User: The target is the C-terminal domain of a Lachnospiraceae Spo0A sporulation factor: MDEIHKLLWRIGLRPNYVGYHYLAYAIKLVTEDETYLFNVTKRLYPEIASHSGTKVKNVERAIRSLITNYWDQFGGSYLSHLFGCPIVTKPYTREFIAILANILKLNTYV

The starting antibody Fv is: VH: EVQLLESGGGLVQPGGSLRLSCAASGFTFSSVLMSWVRQAPGKGLEWVSAILVKGGSTYYADSVKGRFTISRDNSKNTLYLQMNSLRAEDTAVYYCVKDRYSDSGRITITIDSWGRGTTVTVSS VL: QSVLTQPPSVSEAPGQRVTIACSGSSSSIGWMPVSWYQQLPGKAPTLLIYYNNKRPSGVSDRFSGSKSGTSASLAISGLQSEDEADYYCAALDLLSLRWVFGGGTKVTVL

Modelled complex:
């Protein structure tokens, strides 16, 4: 969880949105088991909803809204800086979660 | 100067096994993502497997998953590929490759150095 | 489909310009840095272009790269006989963490 929050803060996301904590937990689950991405609607969102004591639709809406607002505000600027090349195509929600989970996996530091 | 030297190739019958090695020097091996890429005779390049730095996670092309195992020994600066249940379609030159280090504080995920290759021939 | 698409061959007279297209997905060509490799006959591949359009030290400025959307391009200007080789595009697919190559393009100098 610490590394997930560090990444989210590094790319300009802050915990003042309900979707932030759903996204953080989504990244945790996907990092532990990438098969959550094969069945987002039937596996990932229900697990987040159960963990958070809310409805699946609330999780889905909050994450999508957060990503839309994030992209409207920053576009790919933070991700482009991290990779050092322009990322200009807006990812879908599943893709955004996968990108962040896979950035954590690609950490090459000693 | 980066050097990648593959060894362990040879002629093997279908169903057999080989273990490839790649001796690495000229960079901090333990901090670099490593891969195997192969090229069948007269064909293009095919990524085979990668081993990440943190956590030691391994990834495989579908064509080799369950039969090949990538590993690394950071104390010996050596990358390995254990190949089991070999098939005729595994016949190729196998290249050891490394990822490019970040420049100017950026992360780059790009194969930048290739070994000379070692030839694996799977034939009856 | 994880394979990047390249034309199988291109030809031009010495001194002319050739362009090689490479098509892929949003998760590979769209988001990730594209690299290009030159493979001379009987030799191992070598890095020609990285980060979409950057040249390593020692690579001629006759080689240039570009990317738009999910398509990348390598251009060779001032074509010389020593440029006869196979050329491959490559990118990491950030969704699958699988490195993908194009099928290769043979450049012939007429």
């Amino acid at each position: 969880m610490d590394e997930i929050h560090k990444l989210l803060w590094r790319i300009g996301l802050r915990p003042n949105y309900v979707g932030y904590h759903y996204l953080a937990y989504a990244i945790k689950l996907v990092t532990e088991d990438e098969t959550y991405l094969f069945n987002v609607t039937k596996r990932l969102y229900p697990e987040i909803a159960s963990h958070s004591g809310t409805k699946v639709k609330n999780v889905e809406r909050a994450i999508r809204s957060l990503i839309t607002n994030y992209w409207d505000q920053f576009g790919g600027s933070y991700l482009s800086h991290l990779f050092g090349c322009p990322i200009v195509t807006k990812p879908y929600t599943r893709e955004f979660i996968a990108i962040l989970a896979n950035i954590l996996k690609l950490n090459t530091y000693v | 100067e980066v050097q990648l030297l593959e060894s362990g190739g040879g002629l093997v019958q279908p169903g057999g096994s080989l273990r490839l090695s790649c001796a690495a020097s000229g960079f901090t091996f333990s901090s670099v993502l490593m891969s195997w890429v192969r090229q069948a005779p007269g064909k293009g390049l095919e990524w085979v497997s990668a081993i990440l730095v943190k956590g030691g996670s391994t990834y495989y092309a579908d064509s080799v998953k369950g039969r090949f195992t990538i590993s690394r020994d950071n104390s010996k600066n050596t990358l390995y590929l254990q190949m089991n249940s070999l098939r005729a379609e595994d016949t190729a030159v196998y290249y050891c490759v490394k990822d490019r280090y970040s420049d100017s504080g950026r992360i780059t995920i790009t194969i930048d150095s290739w070994g000379r290759g070692t030839t694996v021939t799977v034939s009856s | 489909q994880s394979v990047l698409t390249q034309p199988p061959s291109v030809s031009e007279a010495p001194g002319q310009r050739v362009t090689i297209a490479c098509s892929g997905s949003s998760s590979s060509i769209g988001w990730m840095p594209v690299s290009w490799y030159q493979q001379l006959p009987g030799k191992a591949p070598t890095l020609l272009i990285y980060y979409n359009n950057k040249r390593p030290s020692g690579v001629s400025d006759r080689f240039s790269g570009s990317k738009s959307g999910t398509s990348a391009s390598l251009a060779i200007s001032g074509l010389q006989s020593e440029d006869e080789a196979d050329y491959y595009c490559a990118a990491l697919d950030l969704l699958s963490l699988r490195w993908v190559f194009g099928g290769g393009t043979k450049v012939t100098v007429l």

Where do they meet?

Expert: On a largely hydrophobic patch of the target: helical Leu82, Phe83, Ile99, Asn102 and Leu106, plus a loop carrying Gly84, Cys85 and Ile87. Binder residues are marked HC (heavy chain) or LC (light chain), numbered sequentially along each; unmarked residues are the target's. Every structure and effect here is predicted, and none is measured.

User: HC Leu52 grazes Lys105 and Leu106. Judge HC Leu52Arg against the parent, the best design so far: does binding drop?

Expert: Yes, predicted binding drops. No reliable pose emerges, but arginine may be repelled by Lys105.

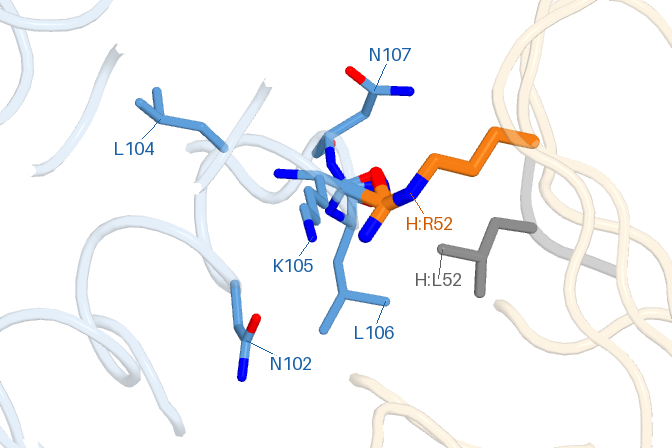
HC Leu52Arg near Lys105 and Leu106, with the old side chain gray, the new orange and the target blue. Each close-up shows one of several predicted models, with close polar atoms joined by dashes; the description keeps to bonds found in a majority of the models.

User: HC Leu33 has no steady contact. True or false: HC Leu33Lys with HC Leu52Val would boost affinity.

Expert: False; predicted affinity falls sharply. The pose is uncertain, and neither mutation can be blamed separately.

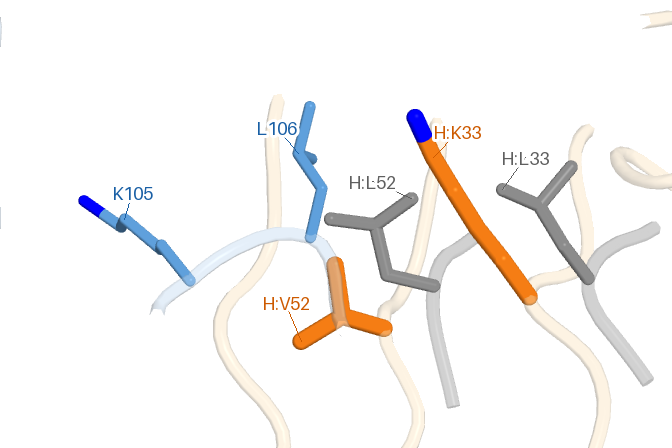
HC Leu33Lys and HC Leu52Val with Lys105 and Leu106.

User: HC Phe29 also lacks a steady contact. Does HC Phe29Pro weaken or strengthen the grip?

Expert: It strengthens the modelled grip greatly, giving a new parent. Proline only brushes Val110, but HC Lys54 now meets Thr108, and HC Tyr101 rests on Leu106 and hydrogen-bonds to Asn107. LC Pro33 loses Cys85, and LC Tyr51 loses Gly84. Proline's constrained backbone may reshape CDR-H1 and reseat neighboring loops.

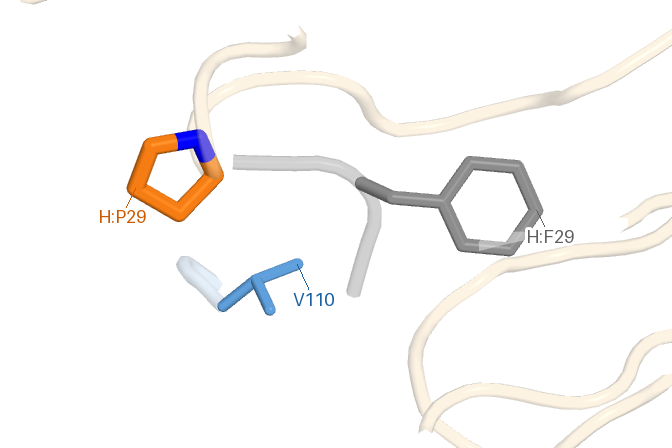
HC Phe29Pro with Val110, the old binder overlaid on the new pose.

User: LC Trp31 covers Phe83, Ile87, Pro91 and Ile99. LC Leu94 touches Phe83 and Ile99, its backbone bonding to Asn102. With LC Trp31Asn and LC Leu94Phe, does binding drop?

Expert: Yes, steeply in the prediction, and no dependable pose remains. Asparagine may cover too little hydrophobic surface, or phenylalanine may crowd the site.

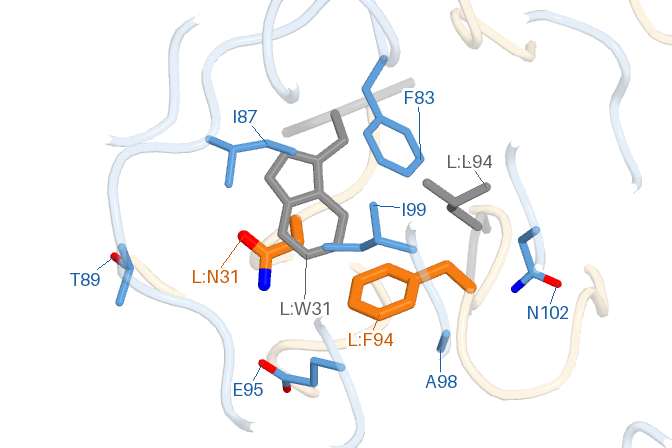
LC Trp31Asn and LC Leu94Phe with Phe83, Ile87, Ile99 and Asn102.

User: HC Ile107 lies against Leu82, Phe83 and Ile103, with a backbone-to-backbone hydrogen bond to Leu82. True or false: HC Ile107Leu would raise affinity.

Expert: False; computed affinity goes down. Leucine keeps those contacts and adds Leu106, but HC Tyr101 loses Leu106. The different branching may disturb how CDR-H3 sits.

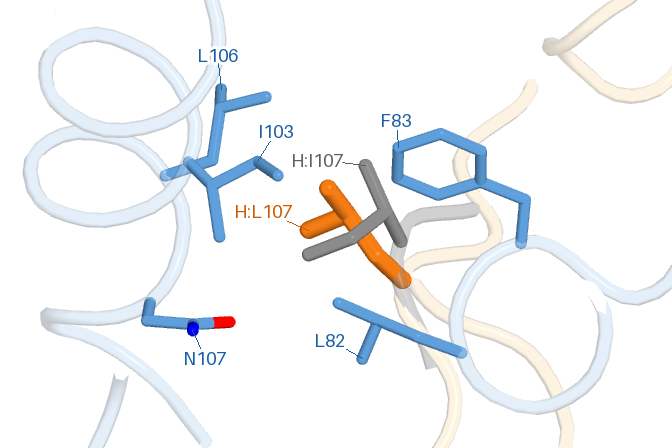
HC Ile107Leu with Leu82, Phe83, Ile103 and Leu106.

User: LC Leu97 rests on Asn102, Lys105 and Leu106. Does LC Leu97Ala loosen or tighten the hold?

Expert: It loosens the predicted hold considerably, leaving the pose unresolved. Alanine is probably too short to span those residues.

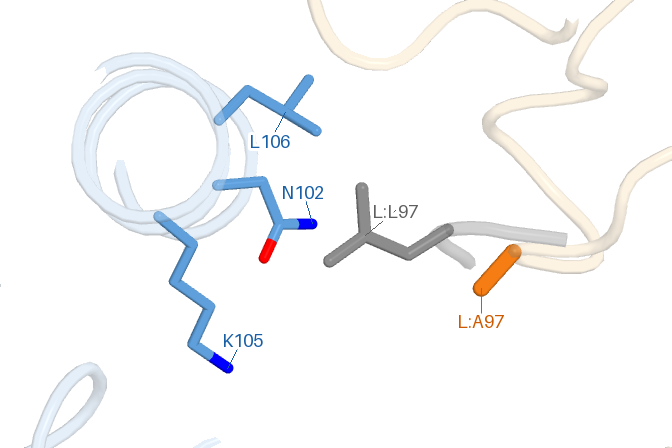
LC Leu97Ala overlaid on the parent's pose, with Asn102, Lys105 and Leu106.

User: HC Ser102 has no steady contact, while LC Trp31 covers its hydrophobic patch. Judge HC Ser102Tyr with LC Trp31Phe: does binding fall?

Expert: Yes, predicted binding falls a long way, with no trustworthy pose. A smaller ring may not replace tryptophan, though the added tyrosine could also be responsible.

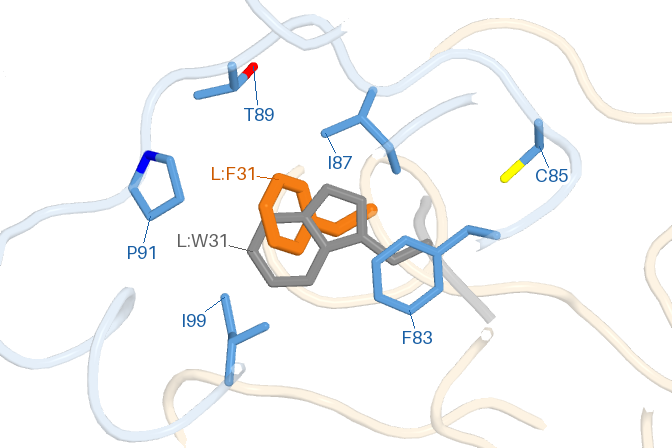
LC Trp31Phe overlaid on the parent's pose, with Phe83, Ile87, Pro91 and Ile99.

User: LC Leu95 contacts Glu95 and Ile99, and its backbone bonds to Asn102. True or false: LC Leu95Asp would boost affinity.

Expert: False; expected affinity is much lower. The binder adopts another pose, where aspartate forms a salt bridge with Lys105. A charged group probably suits the spot beside Ile99 poorly.

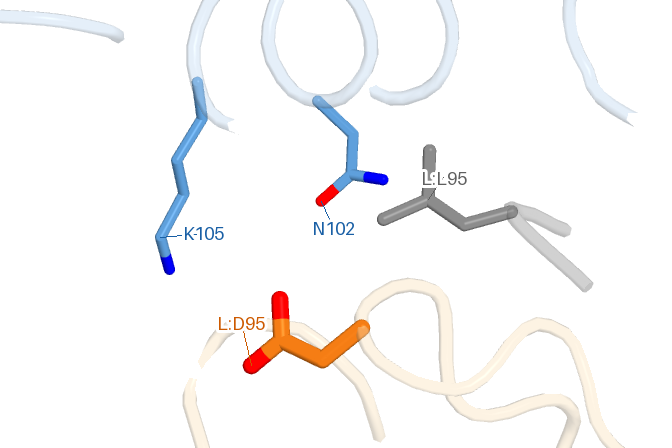
LC Leu95Asp with Asn102 and Lys105, the old binder overlaid on the new pose.

User: HC Pro29 just brushes Val110. Does HC Pro29Ile weaken or strengthen the grip?

Expert: It weakens the modelled grip greatly. Isoleucine makes no steady contact, and although LC Pro33 regains Cys85, HC Tyr101 loses Leu106 and Asn107. This suggests proline acts through loop shape.

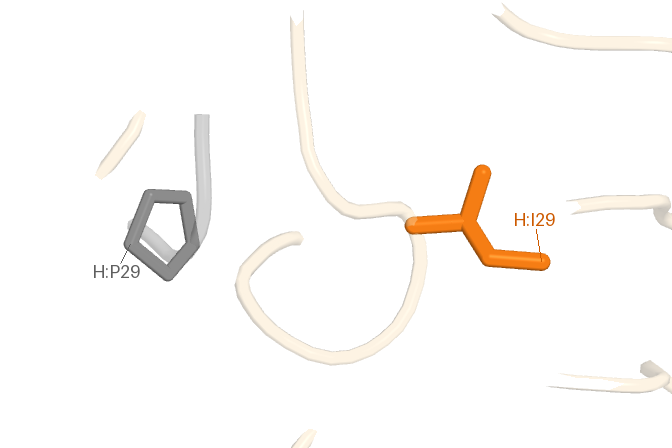
HC Pro29Ile, the old binder overlaid on the new pose, with no target residue close enough to draw.

User: And with HC Pro29Leu at that same position, does binding drop?

Expert: Yes, predicted binding drops, though less severely. Leucine finds no steady contact either. HC Ile109 gains Leu106 and LC Pro33 gains Cys85, but HC Tyr101 again loses both partners, consistent with proline helping position it.

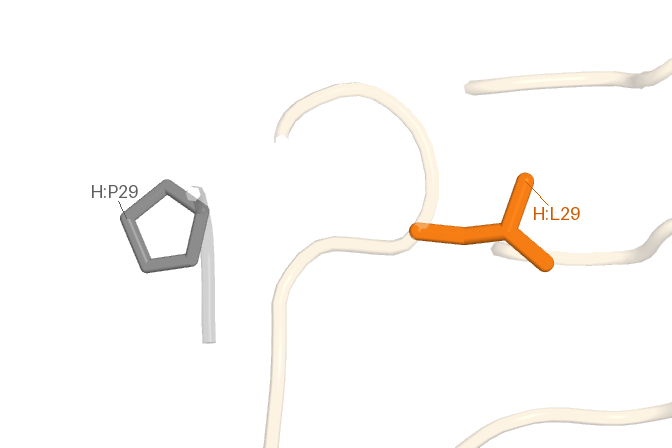
HC Pro29Leu, the old binder overlaid on the new pose, with no target residue close enough to draw.

User: True or false: HC Pro29Met, beside Val110, plus LC Leu97Val, against Asn102, Lys105 and Leu106, would raise affinity.

Expert: False; computed affinity plunges, and the pose is unreliable. Losing proline and shortening leucine could each contribute, judging from the single mutants.

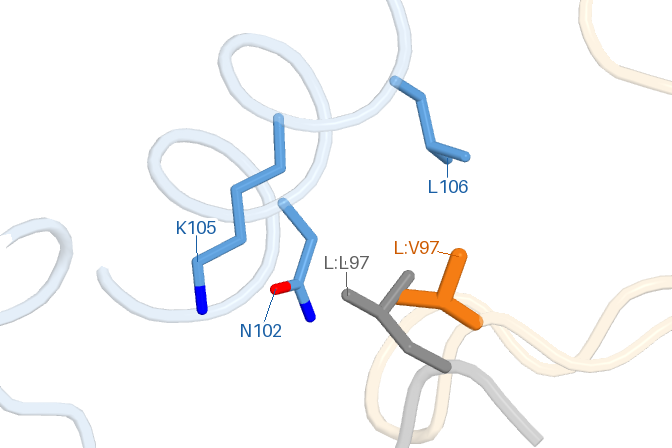
LC Leu97Val with Asn102, Lys105 and Leu106.

User: HC Gly105 bonds to Arg10 through its backbone, and HC Ile107 sits on Leu82, Phe83 and Ile103. Does HC Gly105Val with HC Ile107Leu loosen or tighten the hold?

Expert: It loosens the predicted hold. Both positions keep their contacts and leucine adds Thr108, but HC Lys54 loses Thr108 and HC Tyr101 loses Leu106 and Asn107. Leucine alone is already unfavorable, so valine's role is unclear.

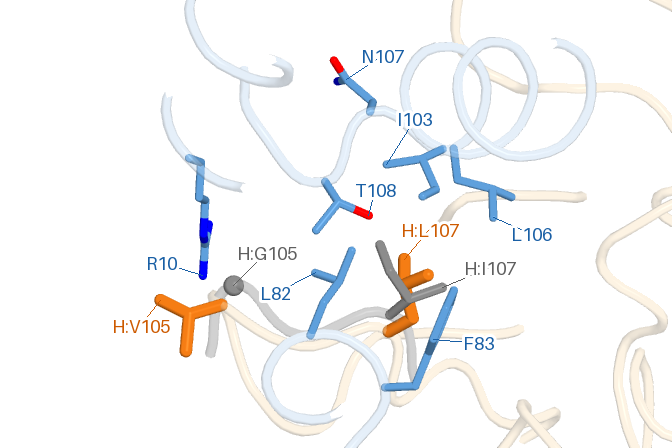
HC Gly105Val and HC Ile107Leu with Arg10, Leu82, Phe83 and Thr108.

User: HC Met34 has no steady contact, and HC Lys54 touches Thr108. Judge HC Met34Glu with HC Lys54Arg: does binding drop?

Expert: No, predicted binding climbs, and this mutant becomes the parent. Arginine still touches Thr108 and adds a hydrogen bond to its backbone, while LC Leu92 loses Leu106. Glutamate has no steady contact. The new bond may help, but neither mutation is tested alone.

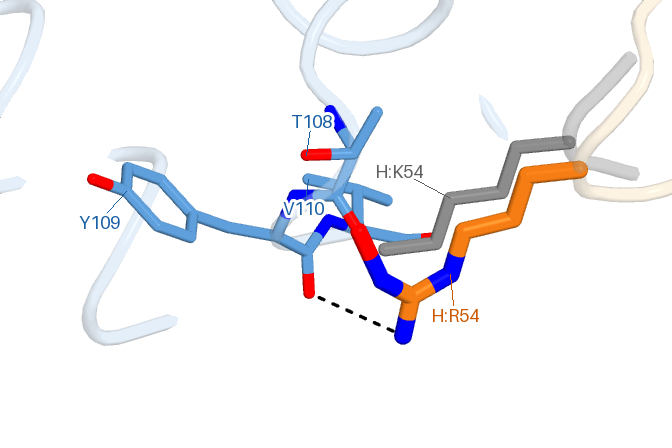
HC Lys54Arg with Thr108, Tyr109 and Val110.

User: LC Leu94 now touches Phe83, Ile99 and Ile103, its backbone bonding to Asn102. True or false: LC Leu94Ile would boost affinity.

Expert: True, computed affinity goes up, making this the parent. Isoleucine keeps only Ile99 and the Asn102 bond, so contacts do not explain the gain. Its branching near the backbone might steady CDR-L3.

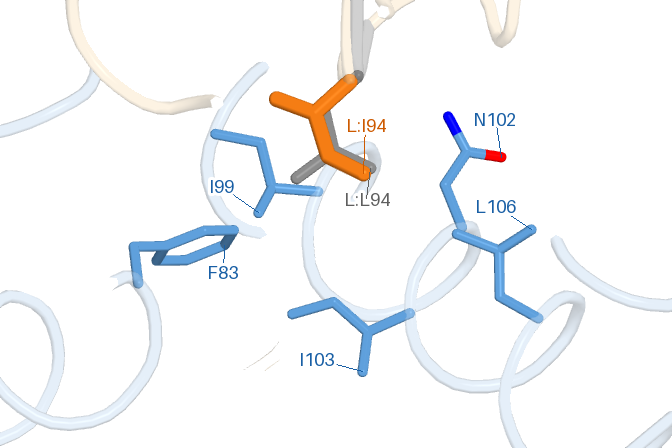
LC Leu94Ile with Phe83, Ile99, Asn102 and Ile103.

User: HC Ile107 holds Leu82, while LC Leu95 meets Glu95, Ile99 and Asn102. Does HC Ile107Ser with LC Leu95Arg weaken or strengthen the grip?

Expert: It weakens the modelled grip greatly. In a different pose, serine's backbone bonds to that of Glu32, while arginine forms a salt bridge with Glu95 and a backbone bond to Arg94. These apparently cannot replace the hydrophobic packing.

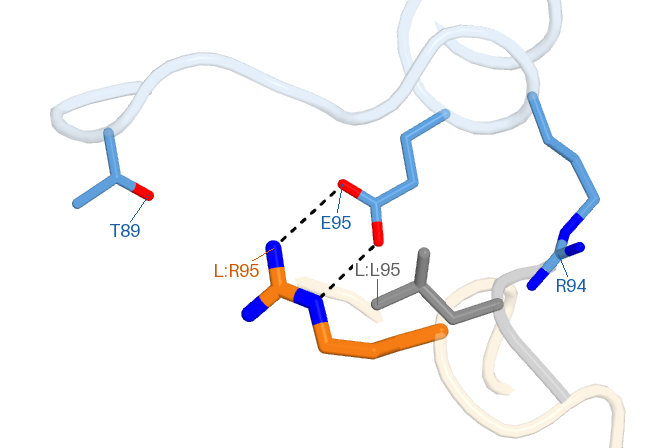
HC Ile107Ser's companion mutation, LC Leu95Arg, with Arg94 and Glu95, the old binder overlaid on the new pose.

User: Which design is best overall?

Expert: The one carrying HC Phe29Pro, HC Met34Glu, HC Lys54Arg and LC Leu94Ile, predicted to bind far better than the start: VH: EVQLLESGGGLVQPGGSLRLSCAASGFTPSSVLESWVRQAPGKGLEWVSAILVRGGSTYYADSVKGRFTISRDNSKNTLYLQMNSLRAEDTAVYYCVKDRYSDSGRITITIDSWGRGTTVTVSS VL: QSVLTQPPSVSEAPGQRVTIACSGSSSSIGWMPVSWYQQLPGKAPTLLIYYNNKRPSGVSDRFSGSKSGTSASLAISGLQSEDEADYYCAALDILSLRWVFGGGTKVTVL

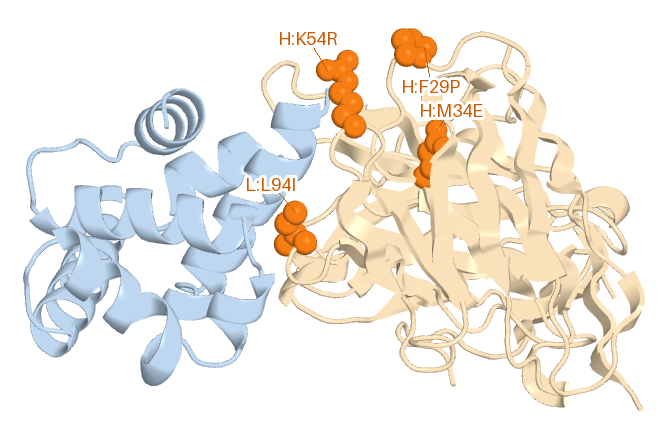
The final complex, target pale blue and binder pale orange, with mutated side chains as orange spheres.

User: What does this target want from a binder?

Expert: The predictions favor a hydrophobic core: the broad ring of LC Trp31 over Phe83, Ile87, Pro91 and Ile99, aliphatic LC Ile94 and LC Leu95 on Ile99, a full-length LC Leu97 on Leu106, and HC Ile107 on Leu82. Backbone hydrogen bonds to Leu82 and Asn102 accompany this packing.

Around it, they favor proline at HC 29, apparently helping HC Tyr101 reach Leu106 and Asn107, and leucine at HC 52 against Lys105. In the final model, HC Arg54 rests on Tyr109, HC Asp103 pairs with Arg10, and HC Tyr59 bonds to Glu34.

They disfavor charge at LC 95, arginine at HC 52, shortening LC Leu97, and replacing HC Pro29 or HC Ile107. Shrinking LC Trp31 also looks risky, though it is only tested alongside other mutations.